# Mutational analysis of a nanobody designed against a gammaproteobacterial protein

The target was the NADH:ubiquinone oxidoreductase intermediate-associated protein 30 domain-containing protein from Gammaproteobacteria.

Target sequence: MAILTFSSASFGGGLSPLIDDFSDATNNNLGIPRQFLNDTLAGGSTTTAQEVVQGIITAKGEIIPPRGQPGWASMILPLDSQSLPKDASAFEGVRLLIKINSGSMSISANSTEITNFDYHAAPIAVAADGKFHEVKIPFAAMKRAWSEQSPLNTKTINSLSIVAFGLQKSAFDFALDEVSFY

Starting nanobody, numbered sequentially rather than by an antibody scheme: QVQLVESGGGLVQAGGSLRLSCAASGFTDSNYVMAWFRRAPGKEREFVAAILWRINRRYYTDSVKGRFTISRDHAKNTVSLQMNSLRPEDTAVYYCARERVNKGGSLSSKYDYWGQGTRVTVSA

In silico complex, binder last:
Amino acid sequence: MAILTFSSASFGGGLSPLIDDFSDATNNNLGIPRQFLNDTLAGGSTTTAQEVVQGIITAKGEIIPPRGQPGWASMILPLDSQSLPKDASAFEGVRLLIKINSGSMSISANSTEITNFDYHAAPIAVAADGKFHEVKIPFAAMKRAWSEQSPLNTKTINSLSIVAFGLQKSAFDFALDEVSFY
Amino acid sequence: QVQLVESGGGLVQAGGSLRLSCAASGFTDSNYVMAWFRRAPGKEREFVAAILWRINRRYYTDSVKGRFTISRDHAKNTVSLQMNSLRPEDTAVYYCARERVNKGGSLSSKYDYWGQGTRVTVSA
């Protein structure tokens, strides 16, 4: 048996393109547990249910905002077990295999340089047609909503967030087959 | 076993600043939400800010966005709330609290540890 010791190229910062193919019920492909947070930490009443079946995660529930604030539910994919910054500069952005049955969704790439609430994010726009779609979201398209704009420093990302949100009571229902860099 | 101790409260003029601190002890892992809540006289306790300790992700109620900053010091096991541009309506007793993130990555649905509170008074 021959071992090809020169054929394995590592990407900078220890990141490979594949982040999560949902083959494990708890952990992403980096071996780190997913986190599922919502506005109940802030006094809202949003419900979230998630389940992994045969390589697909489904997340659904009802956005029930706190009074006078937007409601939200998030899935967080950490890139480091100790939340250290990871270098994603070898990639152009994030690729999703996603189906959105209902709700408004965004993705953020969370830089360790951001010290307020206002991370770089972009909407996830796909037809609600019951089918999975490949969506490629460049890092350059991710913007801060409130703060002075600056480019995302892709050498400092410690996690990704996929967020359902709404200003009114509303359903969300989405499924992911894969999250990767491209 | 877990203890949360707040400090840094006091009297301040409107437009001024205060920094609250919450010393935490007895932690056995790092998978928590740490939060600040406040209770004004005659009102219900309300959420102010939270930080997901493990990944340093921050959340704020709308009325404090841009004025308050939550932060952690991992080495000292402290959570701080920097409060700038204070207004009389920020007058309250401020509480530090902890909520565990369960094995499946979801919130436990209740904050299980609370400090005794520190009083903040903002005069006109």

All structures and outcomes were computed predictions, and none was confirmed by experiment.

## 1. Ile55Thr and Arg57Thr

In the binder's CDR2, Ile55 lay against target Ile76 and Ser83, while Arg57 hydrogen-bonded to target Asn110 and rested on Tyr119. The predicted effect of replacing both with threonine was negative, and the starting design remained the reference.

Thr55 met target Pro78 and made backbone hydrogen bonds to Ser83 and Asn158. Thr57 touched target Ile76 but neither of arginine's partners. Its shorter reach may have contributed, although the mutations were not separated.

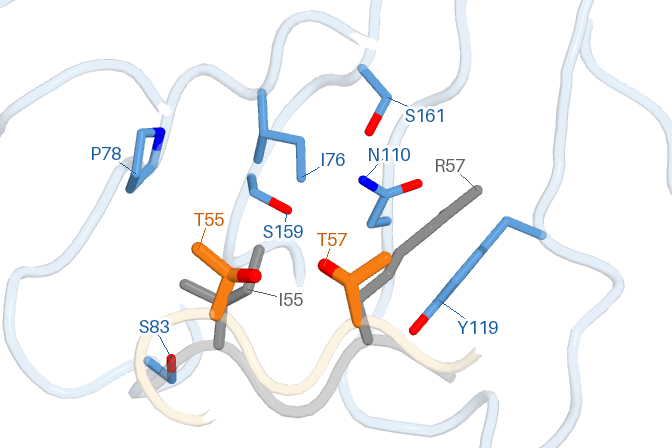
Ile55Thr and Arg57Thr, with old side chains in gray, new ones in orange, and target residues including Ile76, Pro78, Asn110 and Tyr119 in blue. These views use one predicted model apiece and draw its polar contacts as dashes; the text goes by what most predictions agree on, which may be fewer bonds.

## 2. Val101Ile

Val101 in CDR3 only grazed Gln35 and Leu37 on a target strand. Grafting Val101Ile onto the reference improved its modelled grip, and the mutation was carried forward.

Ile101 settled against target Leu37. Its additional carbon probably closed a small hydrophobic gap while preserving valine's branched shape.

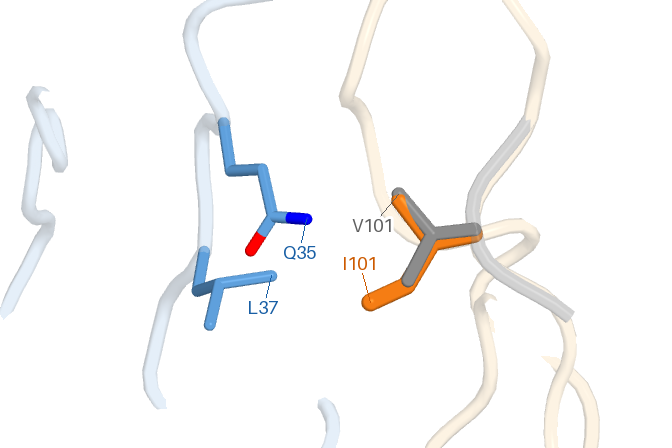
Val101Ile beside target Gln35 and Leu37.

## 3. Ala50Thr and Ile101Ala

Ala50 in CDR2 made marginal contact with Leu41 on a target helix, and binder Ile101 leaned on target Leu37. This candidate was predicted to lose much of its affinity and was discarded.

No reliable binding pose emerged. Removing the bulk that had helped at position 101 was a plausible cause, but crowding by Thr50 could not be excluded.

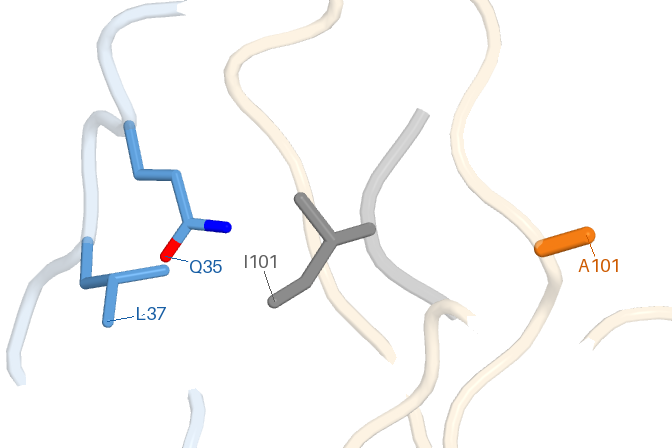
Ile101Ala laid onto the earlier design's pose, near target Gln35 and Leu37.

## 4. Tyr59Phe and Tyr111Gly

Both tyrosines contacted target Leu41. Tyr59 in CDR2 also touched target Trp72, and Tyr111 in CDR3 hydrogen-bonded to the Leu41 backbone. The computed effect on binding was strongly unfavorable, and the reference was retained.

The candidate could not be placed with confidence. Glycine removes an entire side chain and loosens the backbone, whereas phenylalanine removes only a hydroxyl. Tyr111Gly was thus chemically more drastic, though either mutation could have mattered.

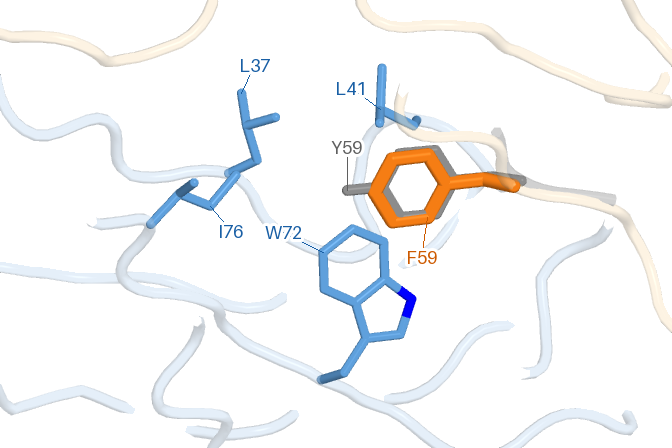
Tyr59Phe among target Leu37, Leu41, Trp72 and Ile76.

## 5. Leu52Tyr and Ser106Lys

Leu52 in CDR2 rested on target Leu37, and Ser106 in CDR3 hydrogen-bonded to target Gln50. With both mutations, predicted binding moved upward, and the candidate became the reference.

Tyr52 hydrogen-bonded to target Gln35 and lay across Gln35, Leu37 and Ile76. Lys106 bonded to the backbone of target Thr48, and binder Arg58 gained a backbone hydrogen bond to target Tyr119. A polar partner for Gln35 may have helped, but its share of the gain was unresolved.

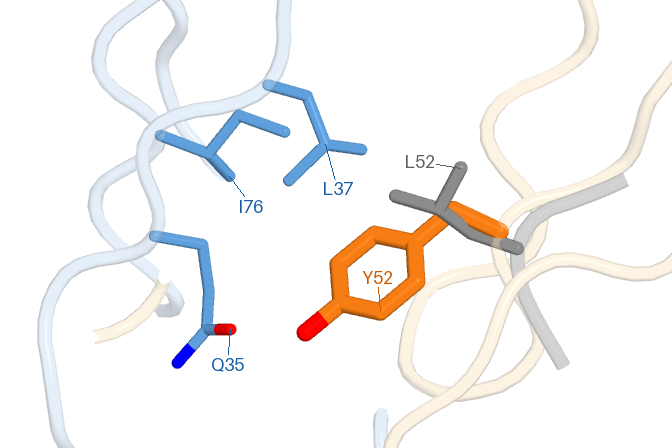
Leu52Tyr with target Gln35, Leu37 and Ile76.

## 6. Ala50Pro, Tyr59Thr, Gly104Asn and Lys106Ser

Binder Ala50 bordered target Leu41, and Tyr59 contacted target Leu41 and Trp72. In CDR3, Gly104 skimmed target Arg34, Phe36 and Gln50, while Lys106 bonded to the target's Thr48 backbone. Put simply, the mutated binder was expected to stick far less tightly, and it was dropped.

Its pose was too uncertain to assign contacts. Proline may have distorted the start of CDR2, or threonine may have failed to replace the aromatic surface of Tyr59.

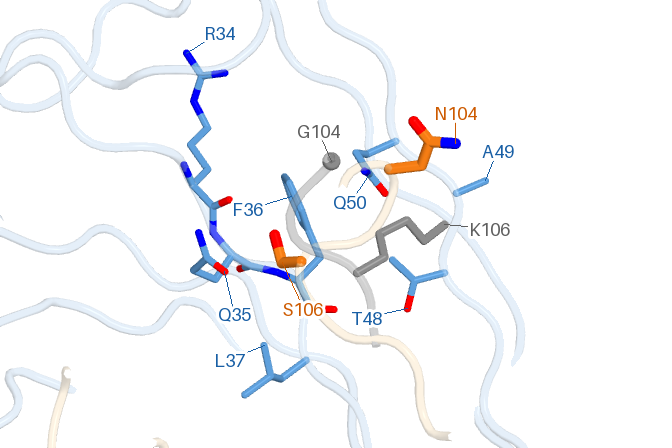
Lys106Ser and Gly104Asn laid onto the earlier design's pose, near target Arg34, Phe36, Thr48 and Gln50.

## 7. Ala50Ser, Tyr52Ile, Arg58Asn and Tyr59Phe

Binder Ala50 and Tyr59 adjoined target Leu41, and Tyr52 hydrogen-bonded to target Gln35. Binder Arg58 bonded to the target backbone at Ile114 and Thr115 and, through its own backbone, to Tyr119. The combined effect on predicted binding was sharply negative, so the reference stood.

No dependable pose was obtained. Isoleucine cannot form side-chain hydrogen bonds and asparagine lacks arginine's reach, so several CDR2 interactions may have failed together.

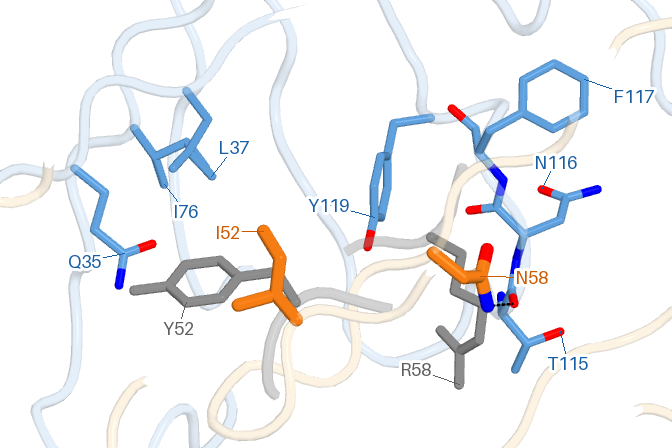
Arg58Asn and Tyr52Ile with target Gln35, Leu37, Thr115 and Tyr119.

## 8. Tyr52Asn, Arg54Leu, Asn102Ser and Leu107Val

In CDR2, Tyr52 engaged target Gln35, Leu37 and Ile76, while Arg54 offered only a backbone hydrogen bond to target Ser83. In CDR3, Asn102 had no consistent partner, and Leu107 touched target Leu37 and Leu41. The candidate was predicted to gain affinity, and all four mutations entered the reference.

Asn52 preserved the hydrogen bond to target Gln35. Leu54 kept its backbone bond and added packing against target Pro78 and Ser81. Ser102 and Val107 paired backbone to backbone with target Phe36 and Thr48, respectively, and Val107 nestled against Phe36, Leu37 and Thr48. Among other shifts, binder Arg72 gained a bond to target Ser83, while binder Gly105 lost its bond to Phe36. A closer fit of CDR3 along the target strands and added nonpolar contact at position 54 were both plausible contributors.

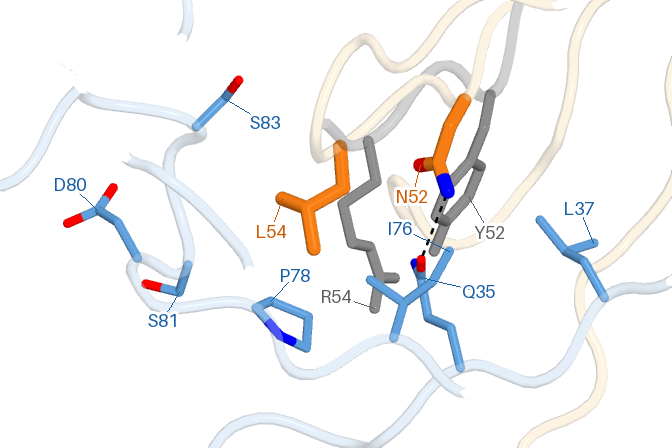
Arg54Leu and Tyr52Asn with target Gln35, Pro78, Ser81 and Ser83.

## 9. Val33Asp and Lys103Ser

Val33 in CDR1 touched target Leu37, and Lys103 in CDR3 lay against target Thr26 and Pro33. The modelled effect on binding was highly unfavorable, and neither mutation was kept.

The complex had no trustworthy arrangement. Burying a charged aspartate beside leucine would probably be costly, and serine may have been too short to preserve lysine's contacts.

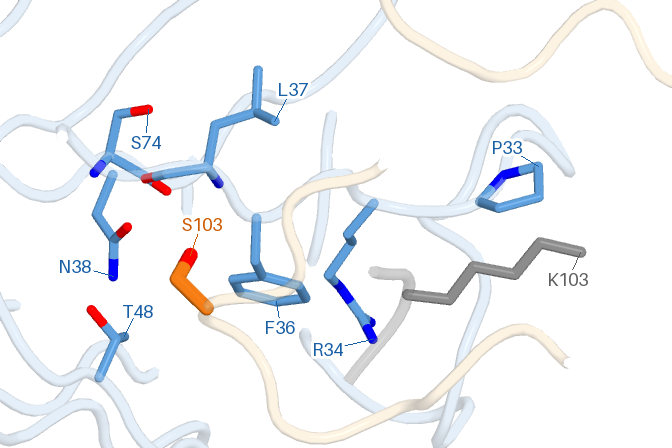
Lys103Ser laid onto the earlier design's pose, near target Pro33, Arg34 and Phe36.

## 10. Ser109Phe

Ser109 in CDR3 sat against target Thr40 and Leu41, with a backbone hydrogen bond to Thr40. Predicted binding showed no clear movement with Ser109Phe, and serine was retained.

Phe109 kept these interactions and reached target Leu37, while binder Val33 lost contact with that residue. The ring may have mostly exchanged one contact for another, and the backbone bond did not require serine.

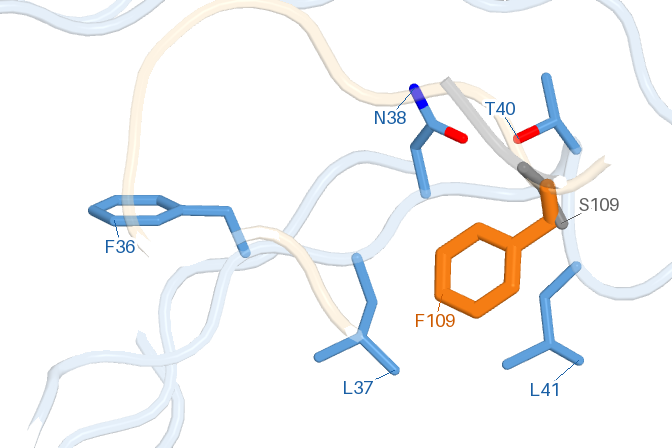
Ser109Phe beside target Leu37, Thr40 and Leu41.

## 11. Asn52Leu

Binder Asn52 hydrogen-bonded to target Gln35, and this mutation restored the starting residue. Introducing it into the reference greatly loosened the predicted grip, so asparagine stayed.

Leu52 returned to target Leu37 without bonding to Gln35, and binder Lys103 lost contact with target Thr26. Because leucine and asparagine are similar in size, this isolated change suggested that the polar interaction mattered more than hydrophobic packing here.

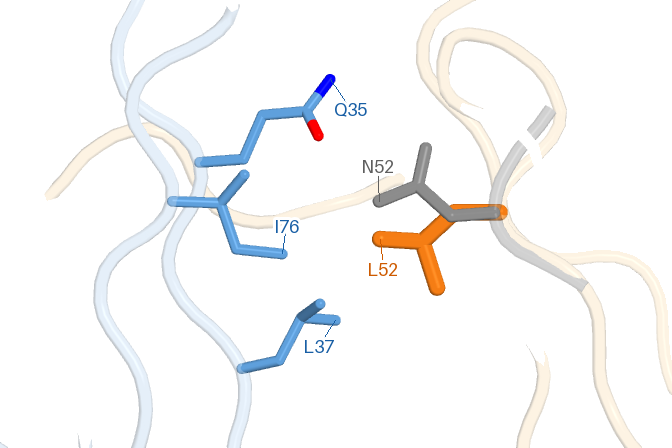
Asn52Leu with target Gln35, Leu37 and Ile76.

## 12. Ser109Leu

Binder Ser109, which contacted Thr40 and Leu41 on the target helix, was changed to leucine. The candidate was expected to keep roughly the affinity of the reference and was not adopted.

Leu109 maintained the backbone bond to target Thr40 and touched Leu37 and Leu41. As with phenylalanine, extra hydrophobic bulk brought no evident benefit, consistent with a position that acted mainly through its backbone.

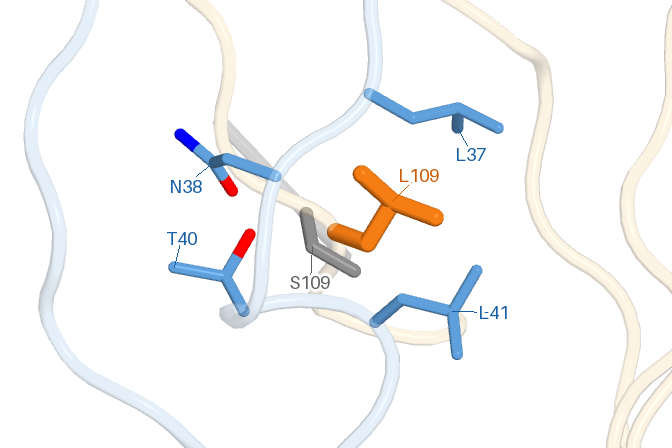
Ser109Leu beside target Leu37, Asn38, Thr40 and Leu41.

## 13. Asn52Ser

Binder Asn52, a hydrogen-bond partner of target Gln35, was shortened to serine. In short, the binder was predicted to hold the target much less tightly, and the reference was unchanged.

Ser52 scarcely reached Gln35, and binder Arg57 lost its bond to target Ser108. Polarity alone thus seemed insufficient. Position 52 apparently also needed enough length to make the bond, which both asparagine and tyrosine had.

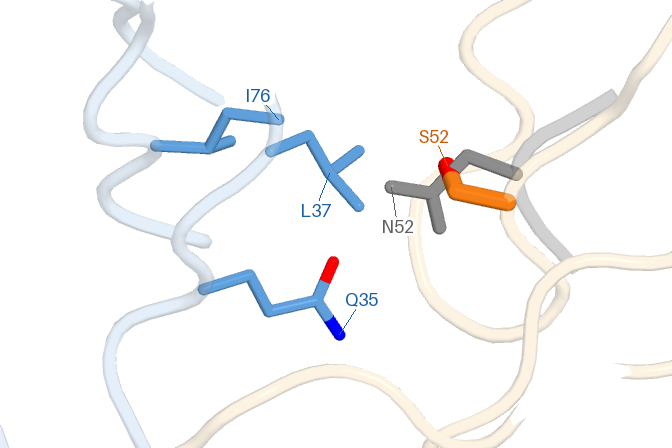
Asn52Ser with target Gln35, Leu37 and Ile76.

## 14. Leu54Val and Arg58Lys

Binder Leu54 covered target Pro78 and Ser81. Binder Arg58 rested on target Thr115 and bonded to Tyr119 and the Ile114 backbone. The effect of these conservative mutations on computed binding was negative, and both were set aside.

Val54 retained only the backbone bond to target Ser83, and binder Arg72 lost its bond to that serine. Lys58 touched target Thr115 and bonded to its backbone, but gave up arginine's other partners. Reduced reach at either position could have explained the decline.

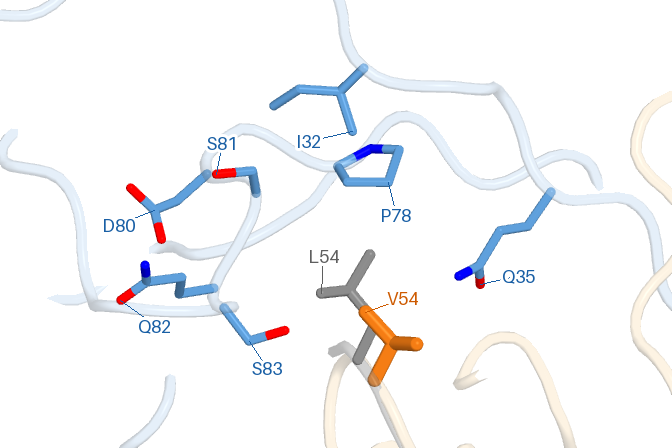
Leu54Val near target Pro78, Ser81 and Ser83.

## 15. Ala50Asp, Glu99Phe, Gly104Val and Lys106Gly

All four binder residues made only glancing contacts with the target: Ala50 with Leu41, Glu99 with Leu37 and Leu41, Gly104 with Phe36 and Gln50, and Lys106 with Thr48. The mutations had an unfavorable predicted effect on binding and were not carried forward.

Asp50 and Phe99 pressed against target Leu41, which lost its contact with binder Tyr59. Gly106 replaced binder Ser102 as the backbone partner of target Phe36. The new contacts thus came at the expense of existing ones, and a charge beside Leu41 may have added a penalty.

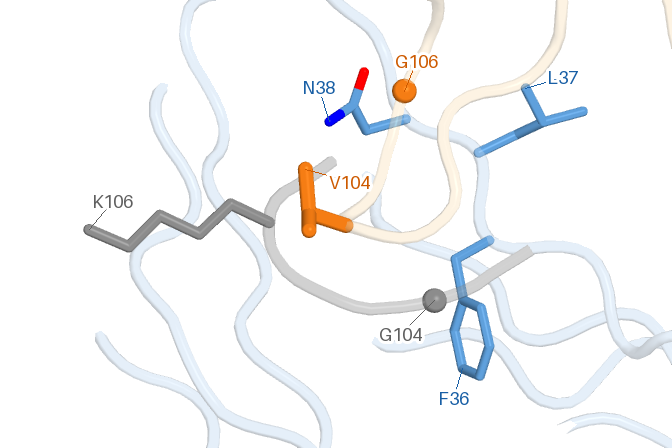
Lys106Gly and Gly104Val near target Phe36, Leu37 and Asn38, with the old binder laid onto the new pose.

## 16. Arg57Tyr and Tyr111Ile

Binder Arg57 hydrogen-bonded to target Ser108 and Asn110 and lay on Tyr119. Binder Tyr111 held target Leu41 through packing and a bond to its backbone. Predicted binding moved downward, and the reference was kept.

Tyr57 touched target Asn110 and Tyr119 without hydrogen bonding, and Ile111 only brushed Leu41. Binder Ile101 and Val107 also withdrew from target Leu37. Lost polar interactions and looser hydrophobic packing probably both contributed.

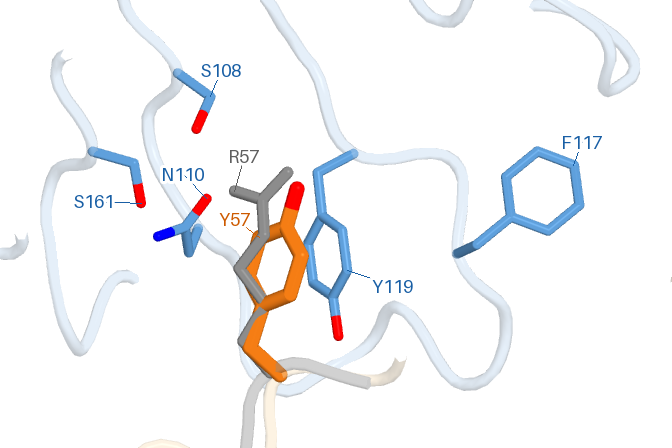
Arg57Tyr with target Ser108, Asn110 and Tyr119.

## 17. Val107Thr

Binder Val107 contacted target Phe36, Leu37 and Thr48 and paired with the Thr48 backbone. Placing Val107Thr in the reference left its modelled grip essentially unchanged, so valine remained.

The similarly shaped Thr107 preserved the backbone pairing and the contacts with Phe36 and Leu37, and added hydrogen bonds to target Thr48 and Gln50. These may have merely repaid the cost of removing its hydroxyl from water.

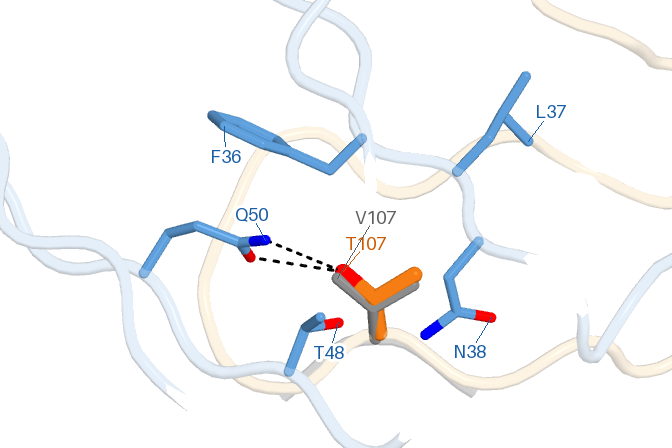
Val107Thr among target Phe36, Leu37, Thr48 and Gln50.

## Final design and target preferences

Candidate 8 was the best overall, with far better predicted binding than the starting design. It differed from the start by Leu52Asn, Arg54Leu, Val101Ile, Asn102Ser, Ser106Lys and Leu107Val.

Final sequence: QVQLVESGGGLVQAGGSLRLSCAASGFTDSNYVMAWFRRAPGKEREFVAAINWLINRRYYTDSVKGRFTISRDHAKNTVSLQMNSLRPEDTAVYYCARERISKGGKVSSKYDYWGQGTRVTVSA

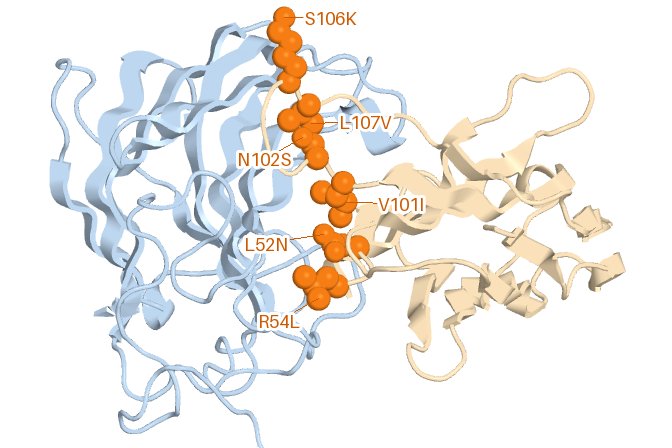
The whole final complex, with the target in pale blue, the binder in pale orange and side chains differing from the start as orange spheres.

The clearest preferences came from single mutations. The predictions favored a side chain at binder position 52 able to hydrogen-bond to target Gln35, with asparagine far ahead of leucine or serine, and isoleucine over valine at 101 against target Leu37. Position 107 accepted valine or threonine, and 109 accepted serine, leucine or phenylalanine, each preserving the backbone bond to the target.

Combined mutations gave less direct support for Leu54 against target Pro78, for the long Arg57 and Arg58 along the target stretch from Ser108 to Tyr119, and for Tyr59 and Tyr111 around target Leu41. Overall, the predictions favored nonpolar cover for target Leu37 and Leu41, flanked by polar CDR2 contacts and CDR3 backbone pairing with target Phe36 and Thr48. They disfavored candidates that shortened these supporting side chains, replaced binder Ala50 or placed aspartate beside the two target leucines, although those changes were never tested alone.